Q: The target is a DUF507 family protein from a Pseudomonadota bacterium, or possibly one domain of it, and the binder is a nanobody.

Target: MKFSEDRIRHISHLIFDDLKKKSCIEMTNEAAVLNDIKRMLFNYFKVEDQVDDFVRQKIRSYSRMIAEGSREWDVMYDKLFQEEMTKKGFSS

Starting design: EVQLQESGGGLVQAGGSLRLSCAASGRTDSITLMGWFRQAPGKEREFVAEIRLSTGNTYYADSVKGRFTISRDNAKNTVYLQMNSLKPEDTAVYYCAAIGRFRRAFNYWGQGTQVTVSS

This is the structural model for those sequences.
Amino acid sequence: MKFSEDRIRHISHLIFDDLKKKSCIEMTNEAAVLNDIKRMLFNYFKVEDQVDDFVRQKIRSYSRMIAEGSREWDVMYDKLFQEEMTKKGFSS
Amino acid sequence: EVQLQESGGGLVQAGGSLRLSCAASGRTDSITLMGWFRQAPGKEREFVAEIRLSTGNTYYADSVKGRFTISRDNAKNTVYLQMNSLKPEDTAVYYCAAIGRFRRAFNYWGQGTQVTVSS
Repeated sequence: MKFSEDRIRHISHLIFDDLKKKSCIEMTNEAAVLNDIKRMLFNYFKVEDQVDDFVRQKIRSYSRMIAEGSREWDVMYDKLFQEEMTKKGFSS
Repeated sequence: EVQLQESGGGLVQAGGSLRLSCAASGRTDSITLMGWFRQAPGKEREFVAEIRLSTGNTYYADSVKGRFTISRDNAKNTVYLQMNSLKPEDTAVYYCAAIGRFRRAFNYWGQGTQVTVSS
């Protein structure tokens, strides 16, 4: 995920700095906490990319063409994406 | 903003090859997918190929599988479409497209480059 790596690192530092500034958690090992945040974000976006690939391919596999960006595409995408994310343990 | 610029279109005889390029500029760190669409006169724009920039995973329309190859050069923020064994049916304006994270569909589009395949 080369294009996203720098953004994930930046977001991880913002989250870490905010938690530390607000004293929301006690940190006995700040490096380990920052690394855990990075790992969680990388995993989430990796799964999201896999689900996006699956959903896009599934919509294109239907015999009737569904135009990219149409209202029908958006409805079907949202349904399939949410279903697949839930199967992977991410509900939203 | 993201800007996309296609190049490499032109006139070619059936059976020939062309290589299209698409350079992305601007906030390219937000792009997750890049791809190619095409539109022939009087027809709807159709999907050709896409590539996930993080993994290099590709997906192709059935009409071009085995003949076209999409590839990337992340250092240059550029994707390529190698078009081999071209047919008159491949004649179209080819559009580069990109998608940002949290988008359902391609939302950045180039101006297009004409590909004409003569028999």

Numbering runs sequentially along each chain. How does the binder sit?

A: Every structure and binding effect here, however plausible, is a prediction and not a measurement. The binder lies across a helical, highly charged surface. In CDR2, Arg52 forms salt bridges with target Asp49, Asp52 and Asp53, and Glu50 with target Arg56 and Arg60. In CDR3, Arg101 pairs with target Glu48 and Asp49, and Arg104 with target Asp78. Other residues reach target loops at Phe3 and Glu68. This design is the first template, meaning the best so far, to which swaps are made and against which they are judged.

Q: Binder Leu33, Leu53 and Phe106 rest on target Arg56, Phe3 and Glu68, respectively. After Leu33→Ile + Leu53→Pro + Phe106→Arg, does predicted binding go down?

A: Yes, it goes down. Ile33 keeps its contact, but Pro53 leaves target Phe3. Arg106 gains a salt bridge with target Glu68 while approaching target Arg56 and Arg60. Lost packing or charge repulsion could be responsible.

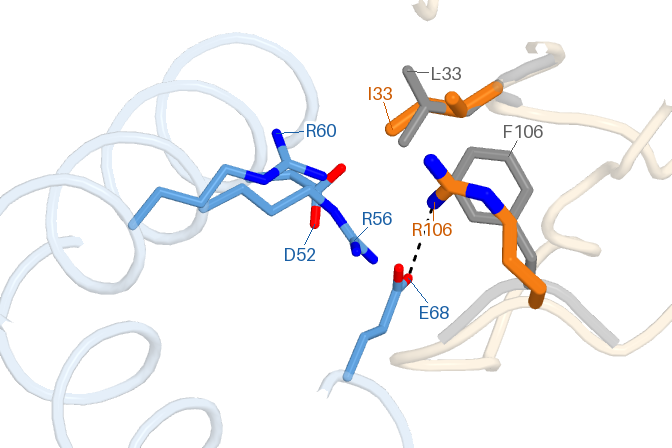
Phe106→Arg and Leu33→Ile near target Arg56, Arg60 and Glu68, with the old binder laid onto the new pose, old side chains gray, new ones orange and target residues blue. Only one of the repeated predictions is pictured each time, with dashes for its possible hydrogen bonds; only those that persist from model to model count as bonds in the text.

Q: In CDR3, Ile99 grazes target Arg56, while Ala105 and Phe106 lie against target Glu68. Would Ile99→Leu + Ala105→Tyr + Phe106→Leu tighten or loosen the modelled grip?

A: Neither, likely. Leu99 and Tyr105 only brush the target. Leu106 keeps the packing and a backbone hydrogen bond to target Glu68, which need no aromatic ring.

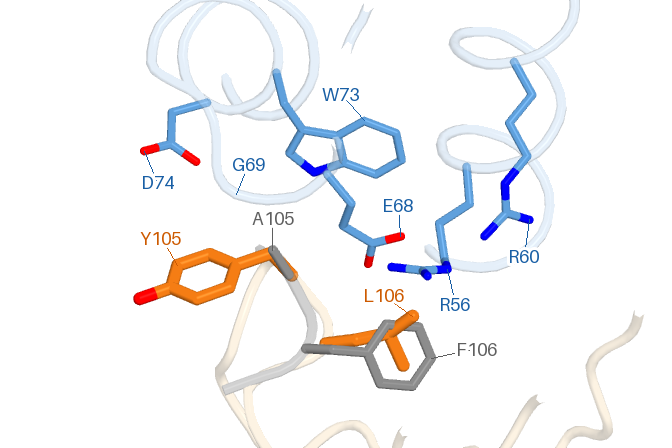
Ala105→Tyr and Phe106→Leu near target Arg56, Glu68 and Trp73.

Q: In CDR1, Asp29 pairs with target Arg7, Ser30 has no steady partner, and Leu33 meets target Arg56. Is Asp29→Gly + Ser30→Lys + Leu33→Phe predicted to bind more weakly or more strongly?

A: Far more weakly, with no reliable pose. The design removes a salt bridge and adds bulk at the interface, but no single swap can be blamed.

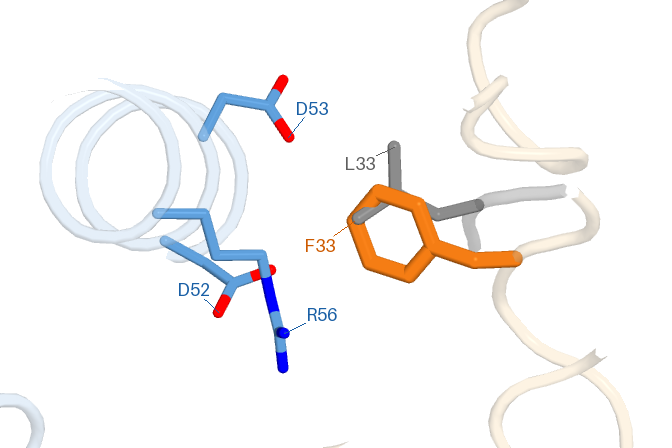
Leu33→Phe near target Asp52, Asp53 and Arg56.

Q: Binder Arg52 bridges target Asp49, Asp52 and Asp53. Identify the impact of Arg52→Asn on computed binding strength.

A: It decreases sharply, and the binder finds no convincing placement. Short, neutral asparagine presumably cannot replace a long, positive side chain among three carboxylates.

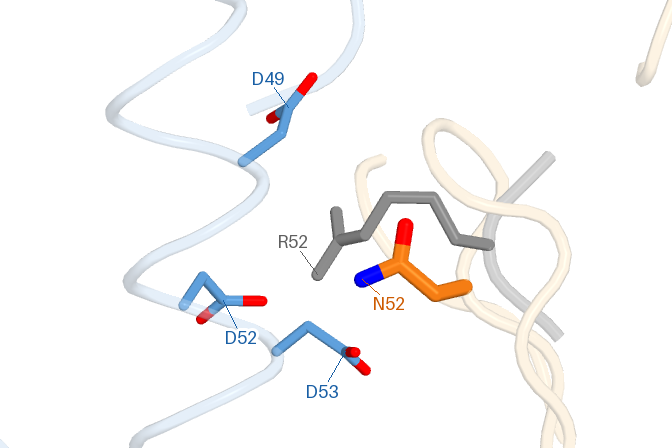
Arg52→Asn near target Asp49, Asp52 and Asp53.

Q: Binder Phe106 lies against target Glu68 and makes a backbone hydrogen bond to it. Does predicted binding fall after Phe106→Tyr?

A: No, it stays about level. Tyrosine keeps the packing without that bond, and binder Arg101 slips off target Phe45. The added hydroxyl brings no evident benefit.

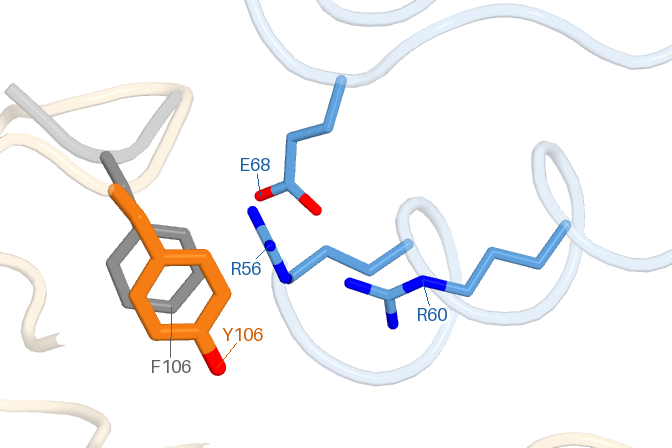
Phe106→Tyr near target Arg56, Arg60 and Glu68.

Q: Would Phe106→Asp, at the same contact with target Glu68, tighten or loosen the modelled grip?

A: Neither, likely. Asp106 makes no lasting contact and the pose shifts, with binder Glu50 losing target Arg56 and binder Tyr59 moving from target Arg60 to Asp53. The ring at 106 seems dispensable.

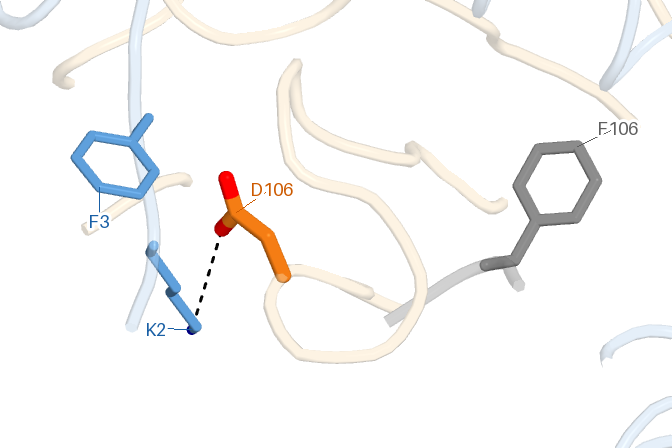
Phe106→Asp with target Lys2 and Phe3, the old binder laid onto the new pose.

Q: Binder Ile31 has no steady partner, Glu50 bridges target Arg56 and Arg60, and Phe102 rests on target Phe45. Should Ile31→Ala + Glu50→Leu + Phe102→Tyr bind more weakly or more strongly?

A: Far more weakly, by prediction, with no trustworthy pose. Removing the charge of Glu50 is a plausible cause, though the other swaps may contribute.

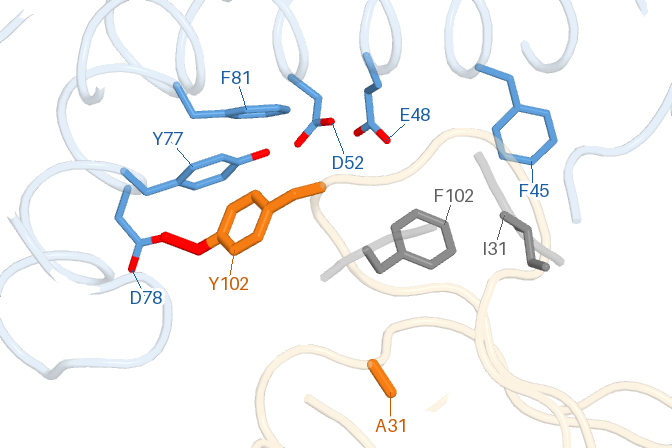
Phe102→Tyr and Ile31→Ala near target Phe45, Glu48 and Tyr77.

Q: Binder Phe106 still rests on target Glu68. How does Phe106→Trp affect computed binding strength?

A: It decreases. Tryptophan packs against and hydrogen-bonds to target Glu68, but binder Glu50, Ser54 and Arg104 lose contacts with target Arg56, Met1 and Trp73, respectively. The larger ring may unsettle the wider fit.

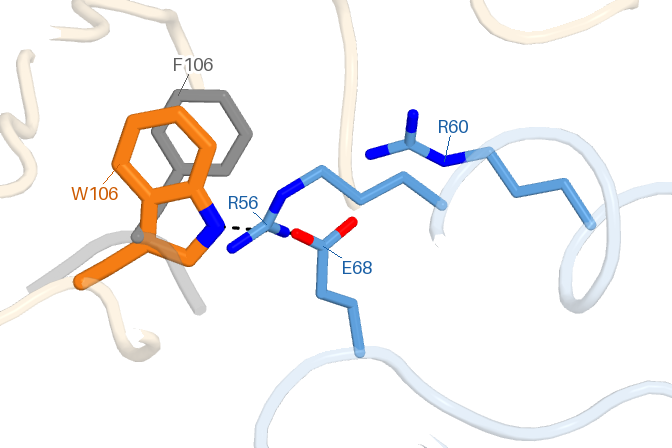
Phe106→Trp near target Arg56, Arg60 and Glu68.

Q: Binder Ile31 is unengaged, Arg52 holds the three target aspartates, and Tyr59 lies on target Gln57 and Arg60. After Ile31→Pro + Arg52→Tyr + Tyr59→Leu, does predicted binding go down?

A: Yes, steeply, and no dependable pose emerges. Losing Arg52 could suffice, given the asparagine result, so this says little about the other swaps.

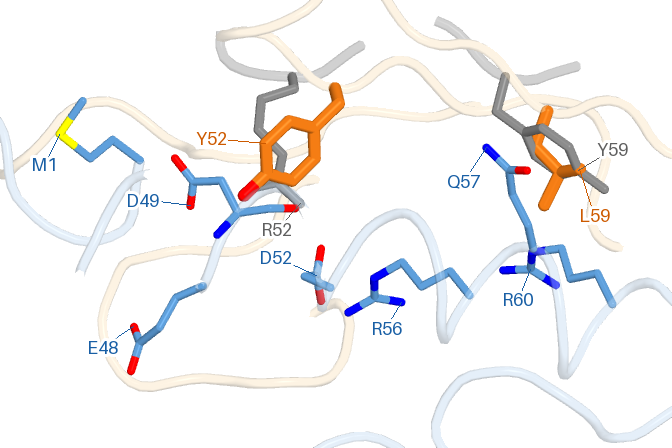
Arg52→Tyr and Tyr59→Leu near target Asp49, Asp52, Gln57 and Arg60.

Q: Thr28 in CDR1 just brushes target Phe3. Would Thr28→Met tighten or loosen the modelled grip?

A: Neither, likely. Methionine finds no steady partner, so its greasy length seems to go unused. Binder Arg101 also leaves target Phe45.

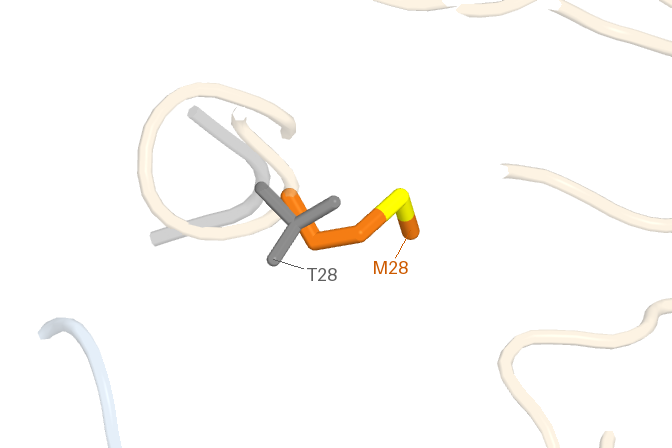
Thr28→Met, with no target residue close enough to draw.

Q: Ala105 in CDR3 sits against target Glu68. Is Ala105→Leu expected to bind more weakly or more strongly?

A: More weakly, and its placement is uncertain. Branched leucine may fit poorly here, but size alone is no explanation, since tyrosine is tolerated alongside other swaps.

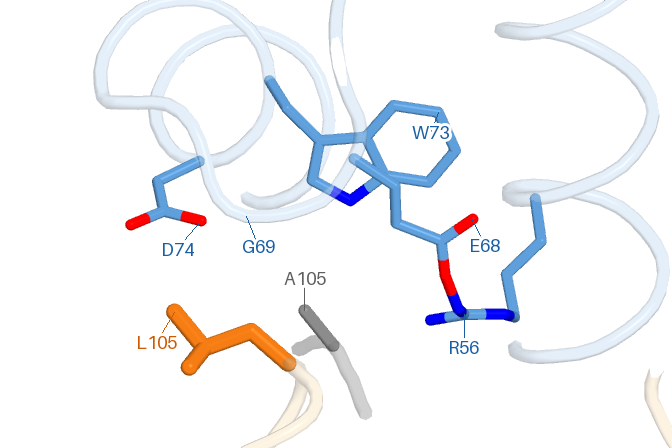
Ala105→Leu near target Arg56, Glu68 and Trp73.

Q: Tyr59 in CDR2 lies on target Gln57 and Arg60. Identify the impact of Tyr59→Trp on predicted binding strength.

A: It increases, making this the new template. Trp59 covers target Asp53 and Gln57, and its broader ring may suit that helix face. Binder Phe102 gains target Lys2 and Phe3, and Ala105 gains target Trp73. Among the losses is the salt bridge from binder Asp29 to target Arg7.

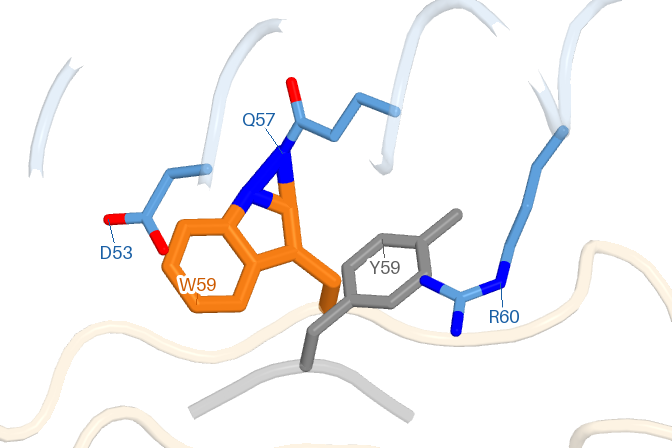
Tyr59→Trp near target Asp53, Gln57 and Arg60.

Q: Binder Ile99 now grazes target Arg56 and Glu68, Phe102 meets target Lys2 and Phe3, and Ala105 meets target Glu68 and Trp73. Does predicted binding drop after Ile99→Ala + Phe102→Gly + Ala105→Ser?

A: No, it goes up instead, and all three swaps join Trp59 in the template. Ala99 only skims target Arg56, Gly102 has no steady contact, and Ser105 stays on target Glu68. Binder Thr28 and Ile31 now settle on target Phe3. A slimmer CDR3 may make room for CDR1, though no swap earns the credit alone.

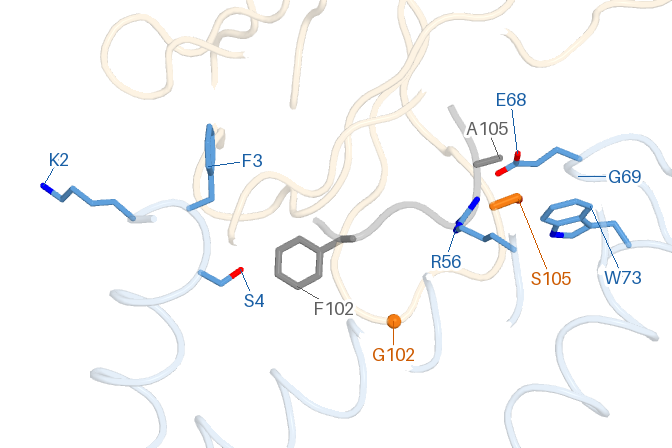
Ala105→Ser and Phe102→Gly near target Phe3, Glu68 and Trp73.

Q: Binder Arg52 still bridges the three target aspartates, now close to target Arg56 too. Would Arg52→Leu tighten or loosen the modelled grip?

A: Loosen it greatly, leaving no credible pose. Any relief from repulsion seems outweighed by the lost salt bridges.

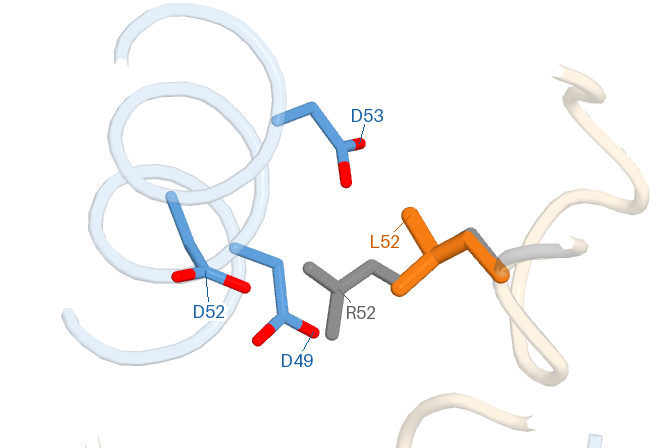
Arg52→Leu near target Asp49, Asp52 and Asp53, with the variant laid onto the earlier design's pose.

Q: At that same aspartate cluster, is Arg52→Ile predicted to bind more weakly or more strongly than the template?

A: Far more weakly, again without a settled pose. Like asparagine, tyrosine and leucine, isoleucine lacks the positive charge this patch appears to need.

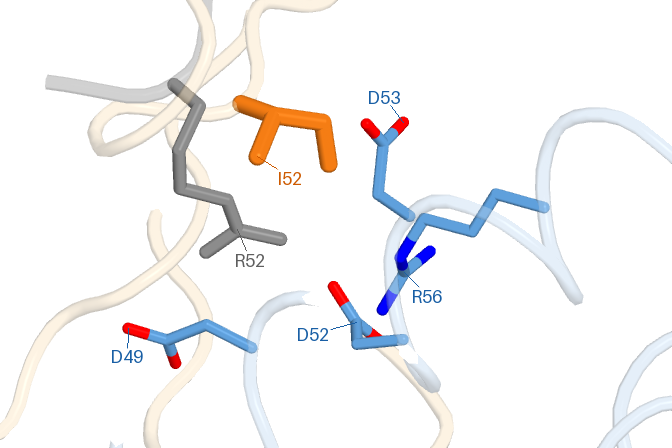
Arg52→Ile near target Asp49, Asp52, Asp53 and Arg56.

Q: Ser30 in CDR1 lightly touches target Phe3 and Arg7. How does Ser30→Arg affect computed binding strength?

A: It is essentially unaffected. Arg30 approaches the like-charged target Arg7, and binder Ile31 leaves target Phe3. A flexible side chain at the rim may escape much of the repulsion.

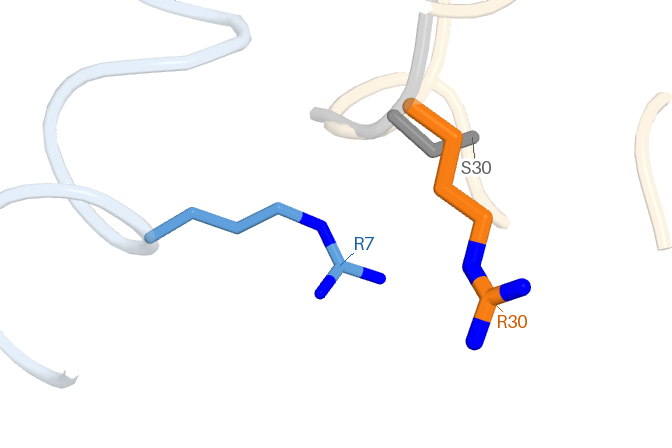
Ser30→Arg near target Arg7.

Q: Ser54 in CDR2 rests on target Met1. After Ser54→Lys, does predicted binding go down?

A: No, it stays about level. Lysine keeps that contact but adds no salt bridge. Binder Thr28, Ile31 and Leu53 all leave target Phe3, so the contacts don't explain the unchanged result.

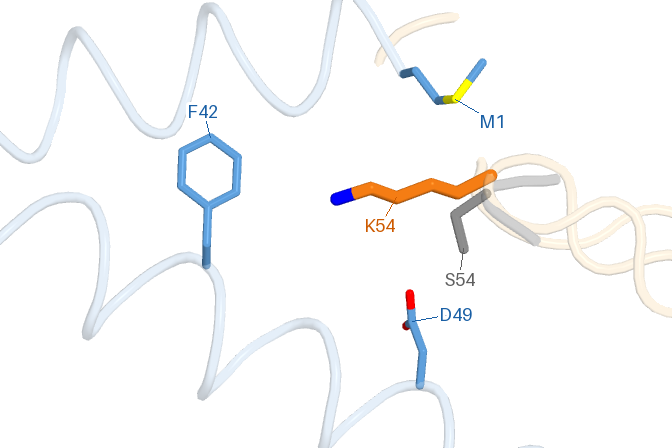
Ser54→Lys near target Met1, Phe42 and Asp49.

Q: Would Ser54→Tyr, at that contact with target Met1, tighten or loosen the modelled grip?

A: Neither, likely. Tyrosine gives up target Met1 and only skims target Glu5, while binder Thr28 and Ile31 leave target Phe3. This position appears permissive.

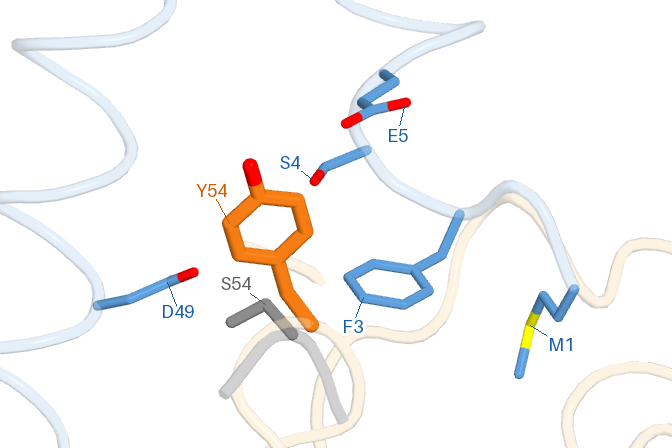
Ser54→Tyr near target Met1, Phe3 and Glu5.

Q: Binder Asp29 now only brushes target Phe3 and Ser4. Should Asp29→Val bind more weakly or more strongly?

A: Probably neither; the predictions are roughly equal. Valine grazes target Phe3, and binder Thr28 and Ile31 again leave it. The template has already lost the salt bridge at 29, so the charge probably matters little.

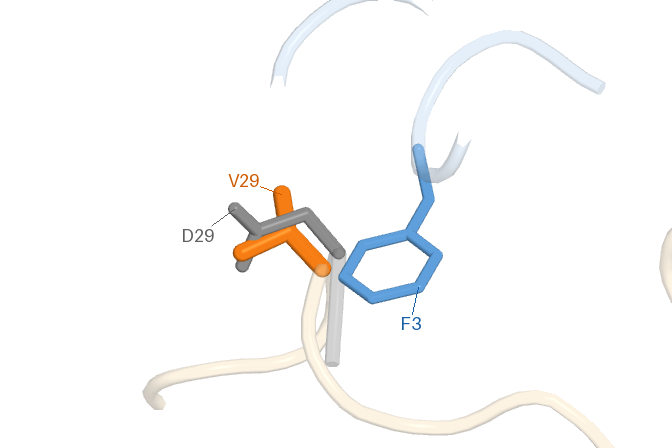
Asp29→Val near target Phe3.

Q: Which design is best overall?

A: The one carrying Tyr59→Trp + Ile99→Ala + Phe102→Gly + Ala105→Ser. It is predicted to bind far better than the start, with moderate confidence in its interface.

Final design: EVQLQESGGGLVQAGGSLRLSCAASGRTDSITLMGWFRQAPGKEREFVAEIRLSTGNTWYADSVKGRFTISRDNAKNTVYLQMNSLKPEDTAVYYCAAAGRGRRSFNYWGQGTQVTVSS

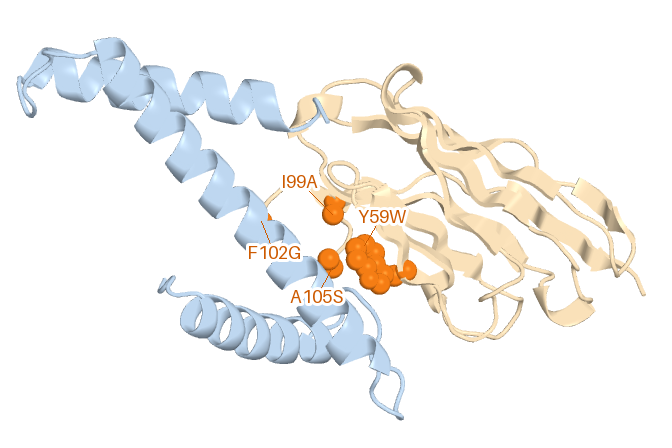
The whole final complex, with the target pale blue, the binder pale orange and the side chains that differ from the start as orange spheres.

Q: What does this target want from a binder?

A: Above all, the predictions favor arginine at binder position 52, facing target Asp49, Asp52 and Asp53. Binder Glu50 pairs with target Arg60, Arg101 with target Glu48 and Asp49, and Arg104 with target Asp78. These three look worth keeping, although none is changed on its own.

The predictions also favor tryptophan at binder position 59, over target Asp53 and Gln57, and small residues at 99, 102 and 105 as a set. Binder positions 28, 29, 30 and 54 accept the single swaps tried without gain, and 106 accepts several side chains. They disfavor uncharged replacements at 52, tryptophan at 106 and, in the starting design, leucine at 105.